# Fitting a nanobody to the strand edge and charged rim of DamX

An exposed β-strand offers a binder backbone hydrogen bonds, but water can supply those too. The chemical problem at this site on DamX, a cell division protein from Pseudomonas fluorescens, was to meet such a strand while also accommodating nearby leucines, a tryptophan and several positive charges.

Target sequence: MTVAKAAGGSWYAGQPTGNYVVQILGTSSESAAQNFVKEQGGEYRYFKKVLNGKPLYVITYGNFANRDAAVSAIKALPAKVQAGKPWPRTVASVQQELATTR

Starting nanobody: QVKLEESGGGSVQAGGSLRLSCAASGHISDYRGWGWFRQVPGKEREGVARISNYDGYTWYADSVRDRFTISQDNAKNTVYLQMNSLKLEDTAIYYCTLEQLYTLEYGKGYEVWGQGTQVTVSS

The two are predicted to dock like this:
């Protein structure tokens, strides 16, 4: 049975802090983030942060051992996704934002 | 919204050095990185250097690699561009930027731009 990957912050907390994810895009709408993740499938996830006092849902792709692997994965993403200028970031940086979300 | 203010521009002889600074008024934690761009009149702006707020990774345009160094002091909300071995072709208006995450609502990444500072390199 394939376990659907959970939305929200708990998945990121369980990952090695030195790993990388690819930051895809954000949205103020949680339902839009949920639909994006559902439509794109199993390697996409999102977390909530606060931007200027308002929620922002940040969508990420993958879980990579190093920056070069994340950069290579960006090149393989669909052109429509690449148009959003995806950016590699450490799992540690996501965990820090989750810990300080206001 | 964050405001950016560049400083450190001016005139210098070829082979000389300048250090540009850019200070942000406000929180920078929601931006993914700093950048420096430059524009020669009649041409499009071109990227010069970038630094990631997530892991400190730096990128440089080929034309400035090994001569320019970008650095940040996030305790002071400031980014710097050290420009060494300046050439005539480095003459331009230099802009600092902060880059936000691309969002569905706006359809593109959002950049905050400074007013620009002139760098003039003479022979």
């Amino acid at each position: 049975m394939t376990v659907a990957k959970a939305a929200g912050g708990s998945w990121y907390a369980g990952q090695p802090t030195g790993n990388y994810v690819v930051q895809i895009l954000g949205t103020s709408s949680e339902s839009a983030a949920q639909n994006f993740v559902k439509e794109q499938g199993g390697e996409y996830r999102y977390f909530k942060k606060v931007l200027n006092g308002k929620p922002l849902y940040v969508i990420t792709y993958g879980n990579f051992a190093n920056r070069d692997a994340a950069v290579s994965a960006i090149k393989a993403l669909p052109a429509k996704v690449q148009a959003g200028k995806p950016w590699p970031r450490t799992v540690a940086s996501v965990q820090q934002e989750l810990a300080t979300t206001r | 919204q964050v405001k950016l203010e560049e400083s450190g521009g001016g005139s210098v002889q070829a082979g000389g050095s300048l250090r540009l600074s850019c200070a942000a008024s406000g929180h920078i934690s929601d931006y993914r990185g700093w950048g420096w761009f430059r524009q020669v009149p009649g041409k499009e702006r071109e990227g010069v250097a970038r630094i990631s707020n997530y892991d400190g990774y730096t990128w440089y345009a080929d034309s400035v690699r090994d001569r320019f160094t970008i650095s940040q002091d996030n305790a002071k909300n400031t980014v710097y561009l050290q420009m060494n071995s300046l050439k005539l072709e480095d003459t331009a208006i230099y802009y600092c930027t902060l880059e936000q995450l691309y969002t569905l609502e706006y359809g593109k990444g959002y950049e905050v731009w400074g007013q620009g500072t002139q760098v003039t390199v003479s022979s």

Numbering runs sequentially along each chain, without an antibody scheme. All structures and binding outcomes here were computed, not measured.

In the starting model, the nanobody's CDR3 ran along target L25 to S28, CDR2 met target Y20, Q23 and R67, and CDR1 reached target K49, L51, K85 and W87. Each mutant was compared with the parent, the best design up to that point. All replacements were in the binder.

## The base of CDR3 and the CDR2 loop

Q100R, in CDR3, was predicted to be neutral. The glutamine had only grazed target L51, and the arginine found no lasting partner, suggesting that this position contributed little. The parent stayed the same.

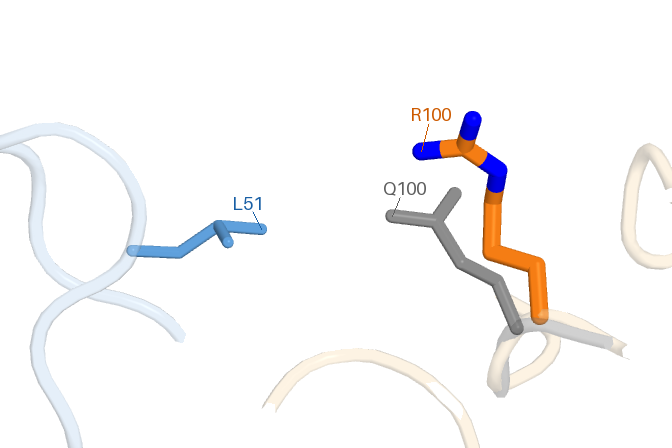
Q100R near target L51, with the old side chain in gray, the new one in orange and target residues in blue. These views use one predicted model apiece and draw its polar contacts as dashes; the discussion ignores those that don't recur across predictions.

D55F, in CDR2, was predicted to weaken binding greatly. The aspartate had formed a salt bridge with target R67 and both packed against and hydrogen-bonded to target Y20. Phenylalanine can make neither polar interaction, and the mutant could not be placed reliably on the target.

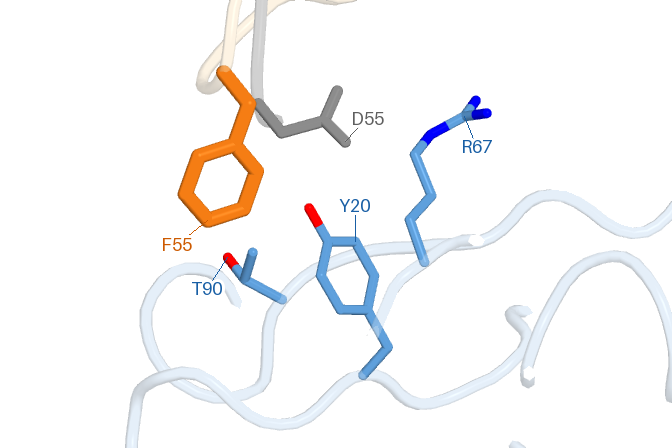
D55F laid onto the parent's pose, beside target Y20, R67 and T90.

The combination of D55E, E99S and T103G ranked worse. It lengthened the acid facing target R67, shortened a CDR3 glutamate that brushed target K85 and W87, and removed the threonine side chain resting on target G26. The resulting complex was uncertain, and no single replacement could be blamed.

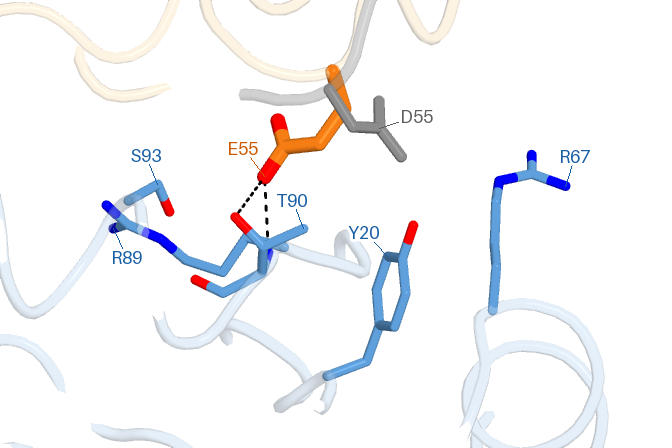
D55E in the triple mutant, with target Y20, R67, R89, T90 and S93.

Y54F, in CDR2, was predicted to be deleterious. The tyrosine had lain against target Q23, R89 and S93 and hydrogen-bonded to Q23. Keeping the ring without its hydroxyl left no dependable binding mode, which pointed to a role for that polar tip.

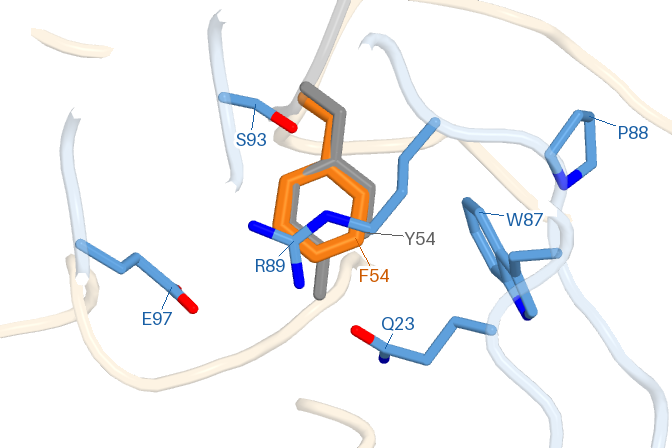
Y54F among target Q23, W87, P88, R89, S93 and E97.

## The strand edge and the flanking loops

With L104G, in CDR3, predicted binding was reduced. The leucine had packed on target L25 and T27 while its backbone hydrogen-bonded to G26. Glycine can still make such a bond, but it has no side chain and loosens a loop, either of which might explain why the model found no clear fit.

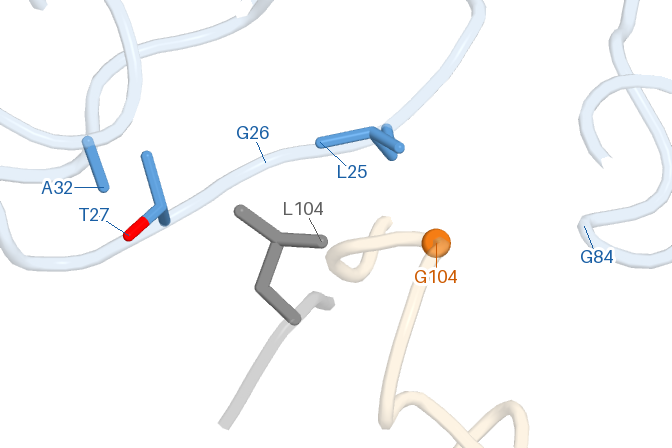
L104G superimposed on the parent's pose, near target L25, G26 and T27.

Y54N also ranked worse, with no trustworthy arrangement of the two proteins. Asparagine can hydrogen-bond, but it lacks the reach and flat surface that tyrosine had presented to target Q23, R89 and S93. Together with Y54F, this suggested that the position needed both ring and hydroxyl.

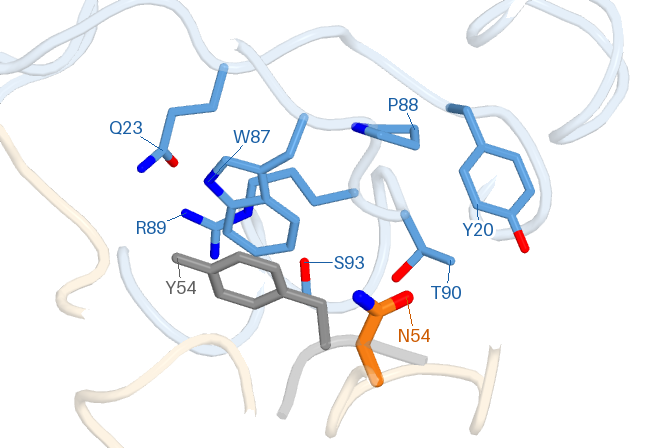
Y54N with target Q23, W87, R89 and S93.

Combining R32L and G33Y in CDR1 with L104G was predicted to be strongly deleterious. R32 had hydrogen-bonded to the backbone of target K85 and packed on W87, which binder G33 just touched. Losing a donor and adding bulk there may have compounded the cost of L104G, but the unresolved complex could not separate these effects.

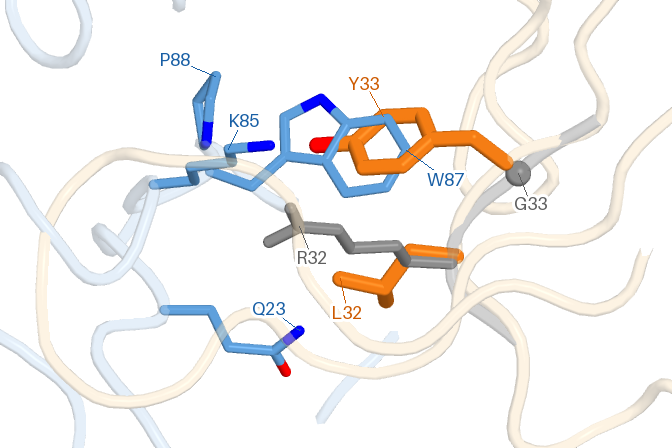
R32L and G33Y overlaid on the parent's pose, by target Q23, K85, W87 and P88.

## The CDR2 aspartate opposite target R67

D55P ranked far worse, and its placement was unreliable. Proline removed the carboxylate that had served target Y20 and R67, and its ring may also have distorted the CDR2 turn.

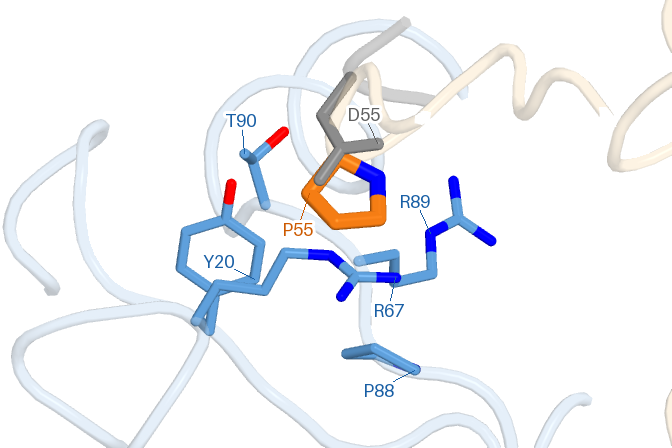
D55P mapped onto the parent's pose, near target Y20 and R67.

D55E on its own sharply reduced predicted binding and gave no convincing complex. Glutamate kept the negative charge but carried it one methylene farther out, so pairing with target R67 and Y20 apparently depended on geometry as well as charge. Why it fared worse alone than in the earlier triple mutant was unclear.

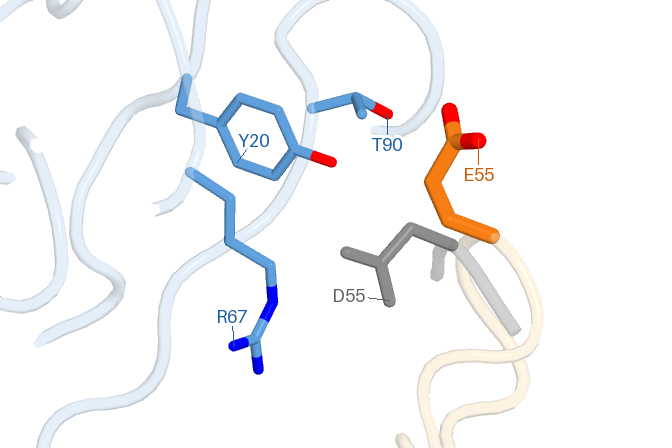
D55E laid over the parent's pose, with target Y20, R67 and T90.

D55Q was likewise predicted to weaken binding severely, with the docking left in doubt. Its amide could in principle hydrogen-bond to target Y20, but it could not form a salt bridge with R67. Every substitution here was consistent with a need for a short acidic side chain, and the starting design remained the parent.

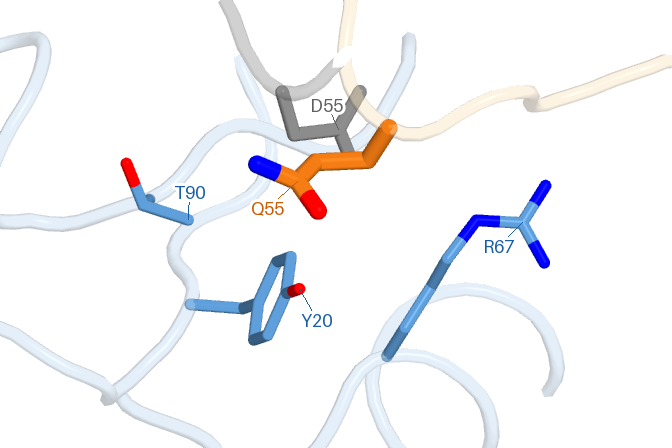
D55Q facing target Y20, R67 and T90.

## CDR3 along the target's leucines

T103I was predicted to be beneficial. Threonine had rested on target G26, whereas isoleucine packed against target L56, although binder L104 lost its contact with target L25. Isoleucine keeps threonine's strand-friendly β-branching and trades the hydroxyl for more hydrocarbon, plausibly a better match for a leucine. This mutant became the parent.

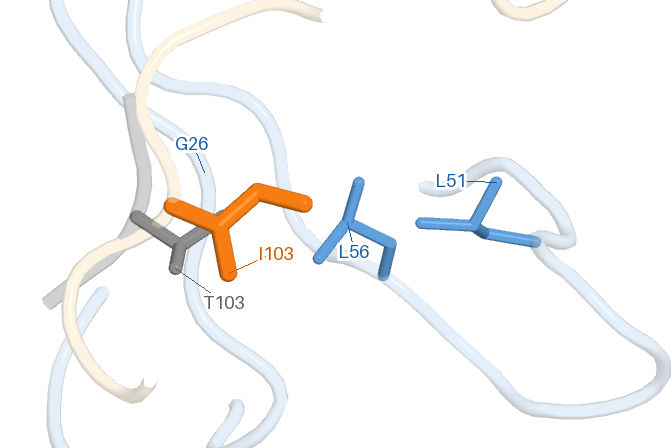
T103I with target G26, L51 and L56.

L104P left predicted binding essentially unchanged. Proline, which has no backbone NH, gave up the hydrogen bond to target G26 and the packing on T27, but lay against L25. Binder L101 and I103 picked up contact with target G26, while binder E105 stopped packing on target S28. These gains and losses may have cancelled, and the replacement was not kept.

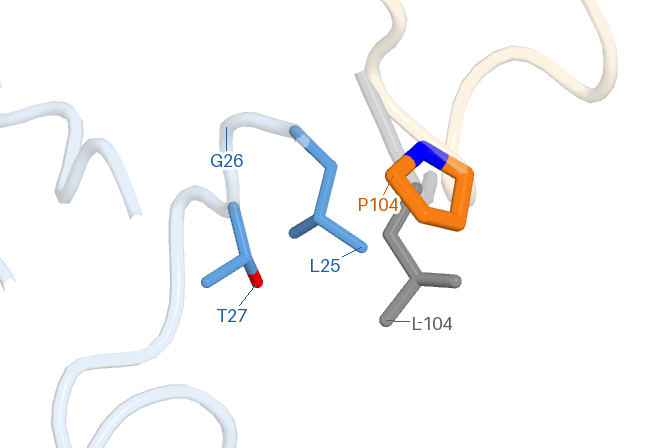
L104P beside target L25, G26 and T27.

## Around target W87 and R67

E99T ranked worse. The CDR3 glutamate had made only glancing contact with target W87, and threonine made no consistent contact at all. Binder L101 also came away from target V58, so position 99 may have helped to shape the loop, though its own contacts explained little.

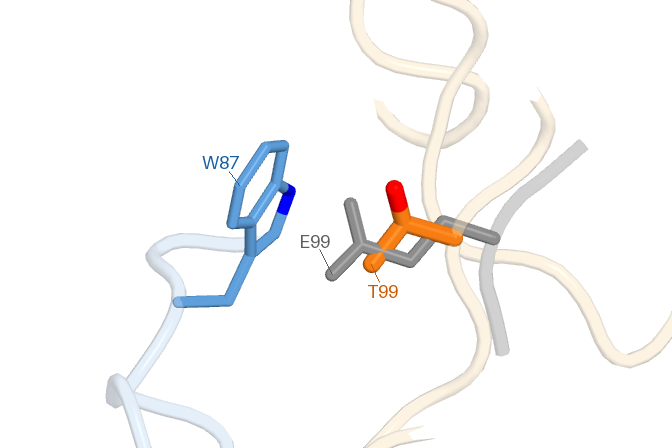
E99T near target W87.

Y57P, in CDR2, was predicted to be highly deleterious, and the model could not settle on a complex. The tyrosine had packed on target R67, the same arginine that paired with binder D55. Aromatic rings make good partners for arginine, and proline probably cost that support, disturbed the backbone, or both.

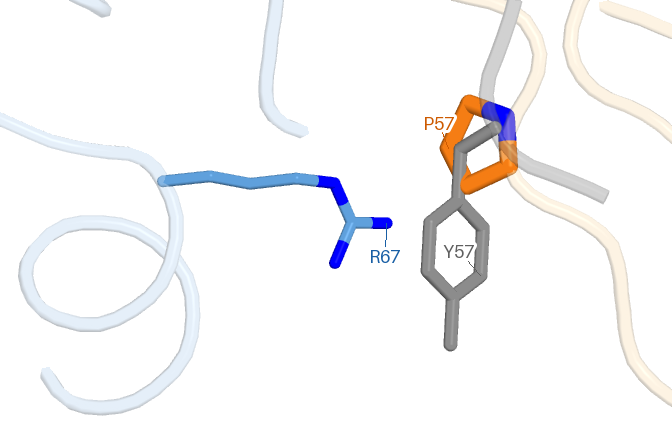
Y57P next to target R67.

## CDR1 between target L51 and W87

Together, D30L, R32Q and Q100R were predicted to strengthen binding. Position 30 lost its salt bridge with target K49 but still packed on L51, now leucine against leucine. Position 32 stayed on target W87 and switched its hydrogen bond from the K85 backbone to Q23. R100 again had no stable partner. Elsewhere, binder E111 formed a salt bridge with target K85, and binder Y54 stopped packing on target Q23.

Since Q100R alone had been neutral in the starting design, the CDR1 changes were the likelier source of the gain, but neither was tested separately. All three were carried into the new parent.

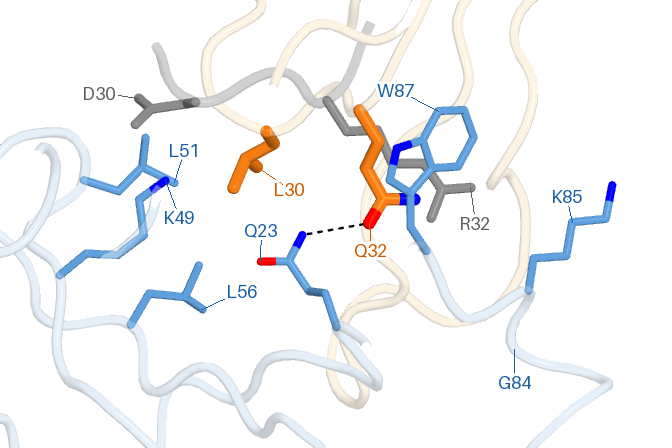
R32Q and D30L with target Q23, K49, L51, K85 and W87.

Q32E reduced predicted binding. Glutamate preserved both the hydrogen bond to target Q23 and the packing on W87, but its neighbours shifted. Binder Y54 lost its hydrogen bond to Q23 and its packing on target W87 and S93. New contacts, from binder R50 to target K85 and W87 and from binder Y57 to target V71, evidently did not compensate. Swapping an amide for a charge may have upset the polar network around Q23, so glutamine stayed.

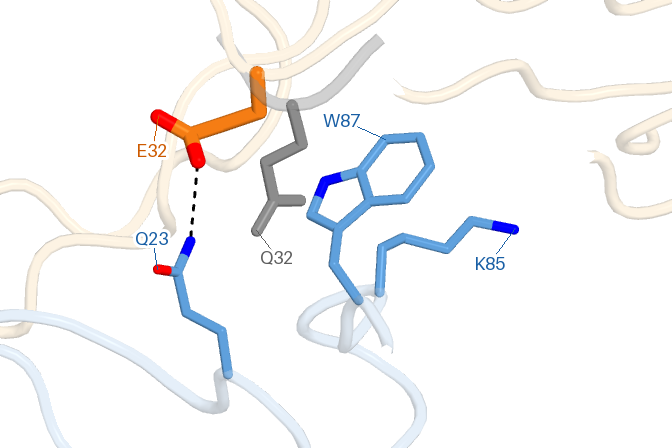
Q32E among target Q23, K85 and W87.

## CDR3 opposite target G26

Y102G was predicted to be neutral. The ring's packing on target L25 and G84 disappeared, but the backbone hydrogen bond to G26 survived. Binder Q32 gained a hydrogen bond to the target K85 backbone, Y54 shifted its packing from target S93 to Q23, and D55 traded target Y20 for the backbone of T90. The main chain seemed to matter more here than the ring, though those adjustments may have masked a loss. The parent kept its tyrosine.

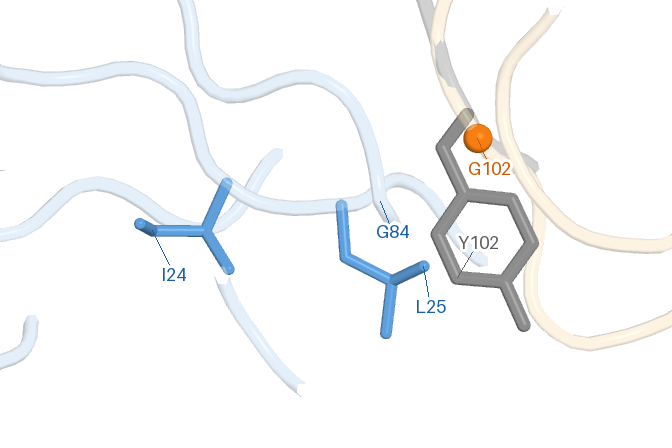
Y102G near target I24, L25 and G84.

L104P, made in the parent carrying D30L, R32Q and Q100R, improved predicted binding and was kept. Leucine had packed on target L25 and T27 and hydrogen-bonded to G26, whereas proline only skimmed L25 and G26. Binder E105 lost its packing on target S28, and the backbone of binder S29 gained a hydrogen bond to target K49.

The local contacts did not explain the gain. Proline may have stiffened the loop, which would fit the poor showing of flexible glycine, but its earlier neutral result implied that any benefit depended on the rest of the binder.

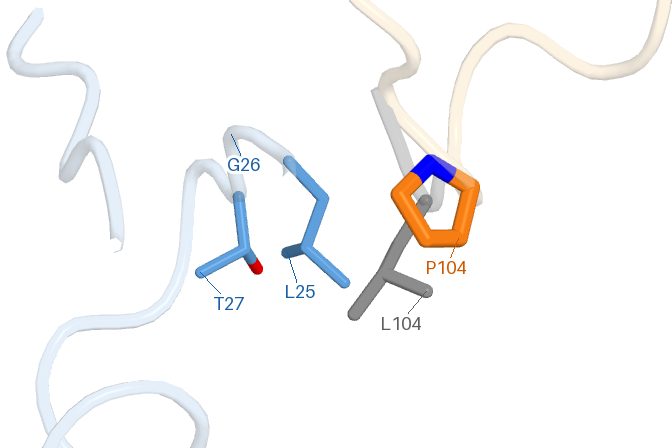
L104P against target L25, G26 and T27.

## What the DamX surface favored

The best design carried D30L, R32Q, Q100R, T103I and L104P. It ranked far better than the start, and its interface was modelled with confidence.

Final nanobody: QVKLEESGGGSVQAGGSLRLSCAASGHISLYQGWGWFRQVPGKEREGVARISNYDGYTWYADSVRDRFTISQDNAKNTVYLQMNSLKLEDTAIYYCTLERLYIPEYGKGYEVWGQGTQVTVSS

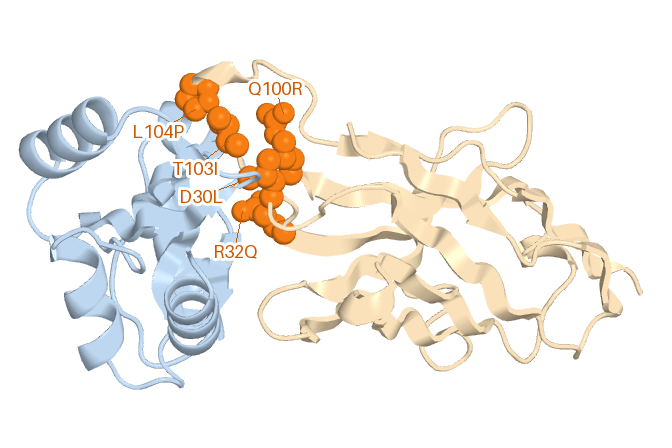
The final complex, with the target in pale blue, the binder in pale orange and the side chains that differ from the start as orange spheres.

The predictions favored keeping CDR2 intact: a short acid at 55 for target R67 and Y20, tyrosine's ring and hydroxyl at 54 for target Q23 and its neighbours, and an aromatic at 57 against R67, although only proline was tried there.

Along the target strand, they favored a backbone hydrogen bond from 102 to G26, a branched hydrophobe at 103 for target L56, and proline at 104, at least in the final background. Binder L101 on target Q23 and L25, and E105 hydrogen-bonding to target T27 and S28, completed that stretch but were never varied. In CDR1, leucine at 30 against target L51 and glutamine at 32 between target Q23 and W87 were favored as part of a combined change, while the side chains at 100 and 102 appeared tolerant.

The predictions argued against glycine at 104, an acid at 32, threonine for the glutamate at 99, and proline in CDR2. They also discouraged even the conservative-looking Y54F and D55E, where a missing hydroxyl or an extra methylene was enough to weaken predicted binding.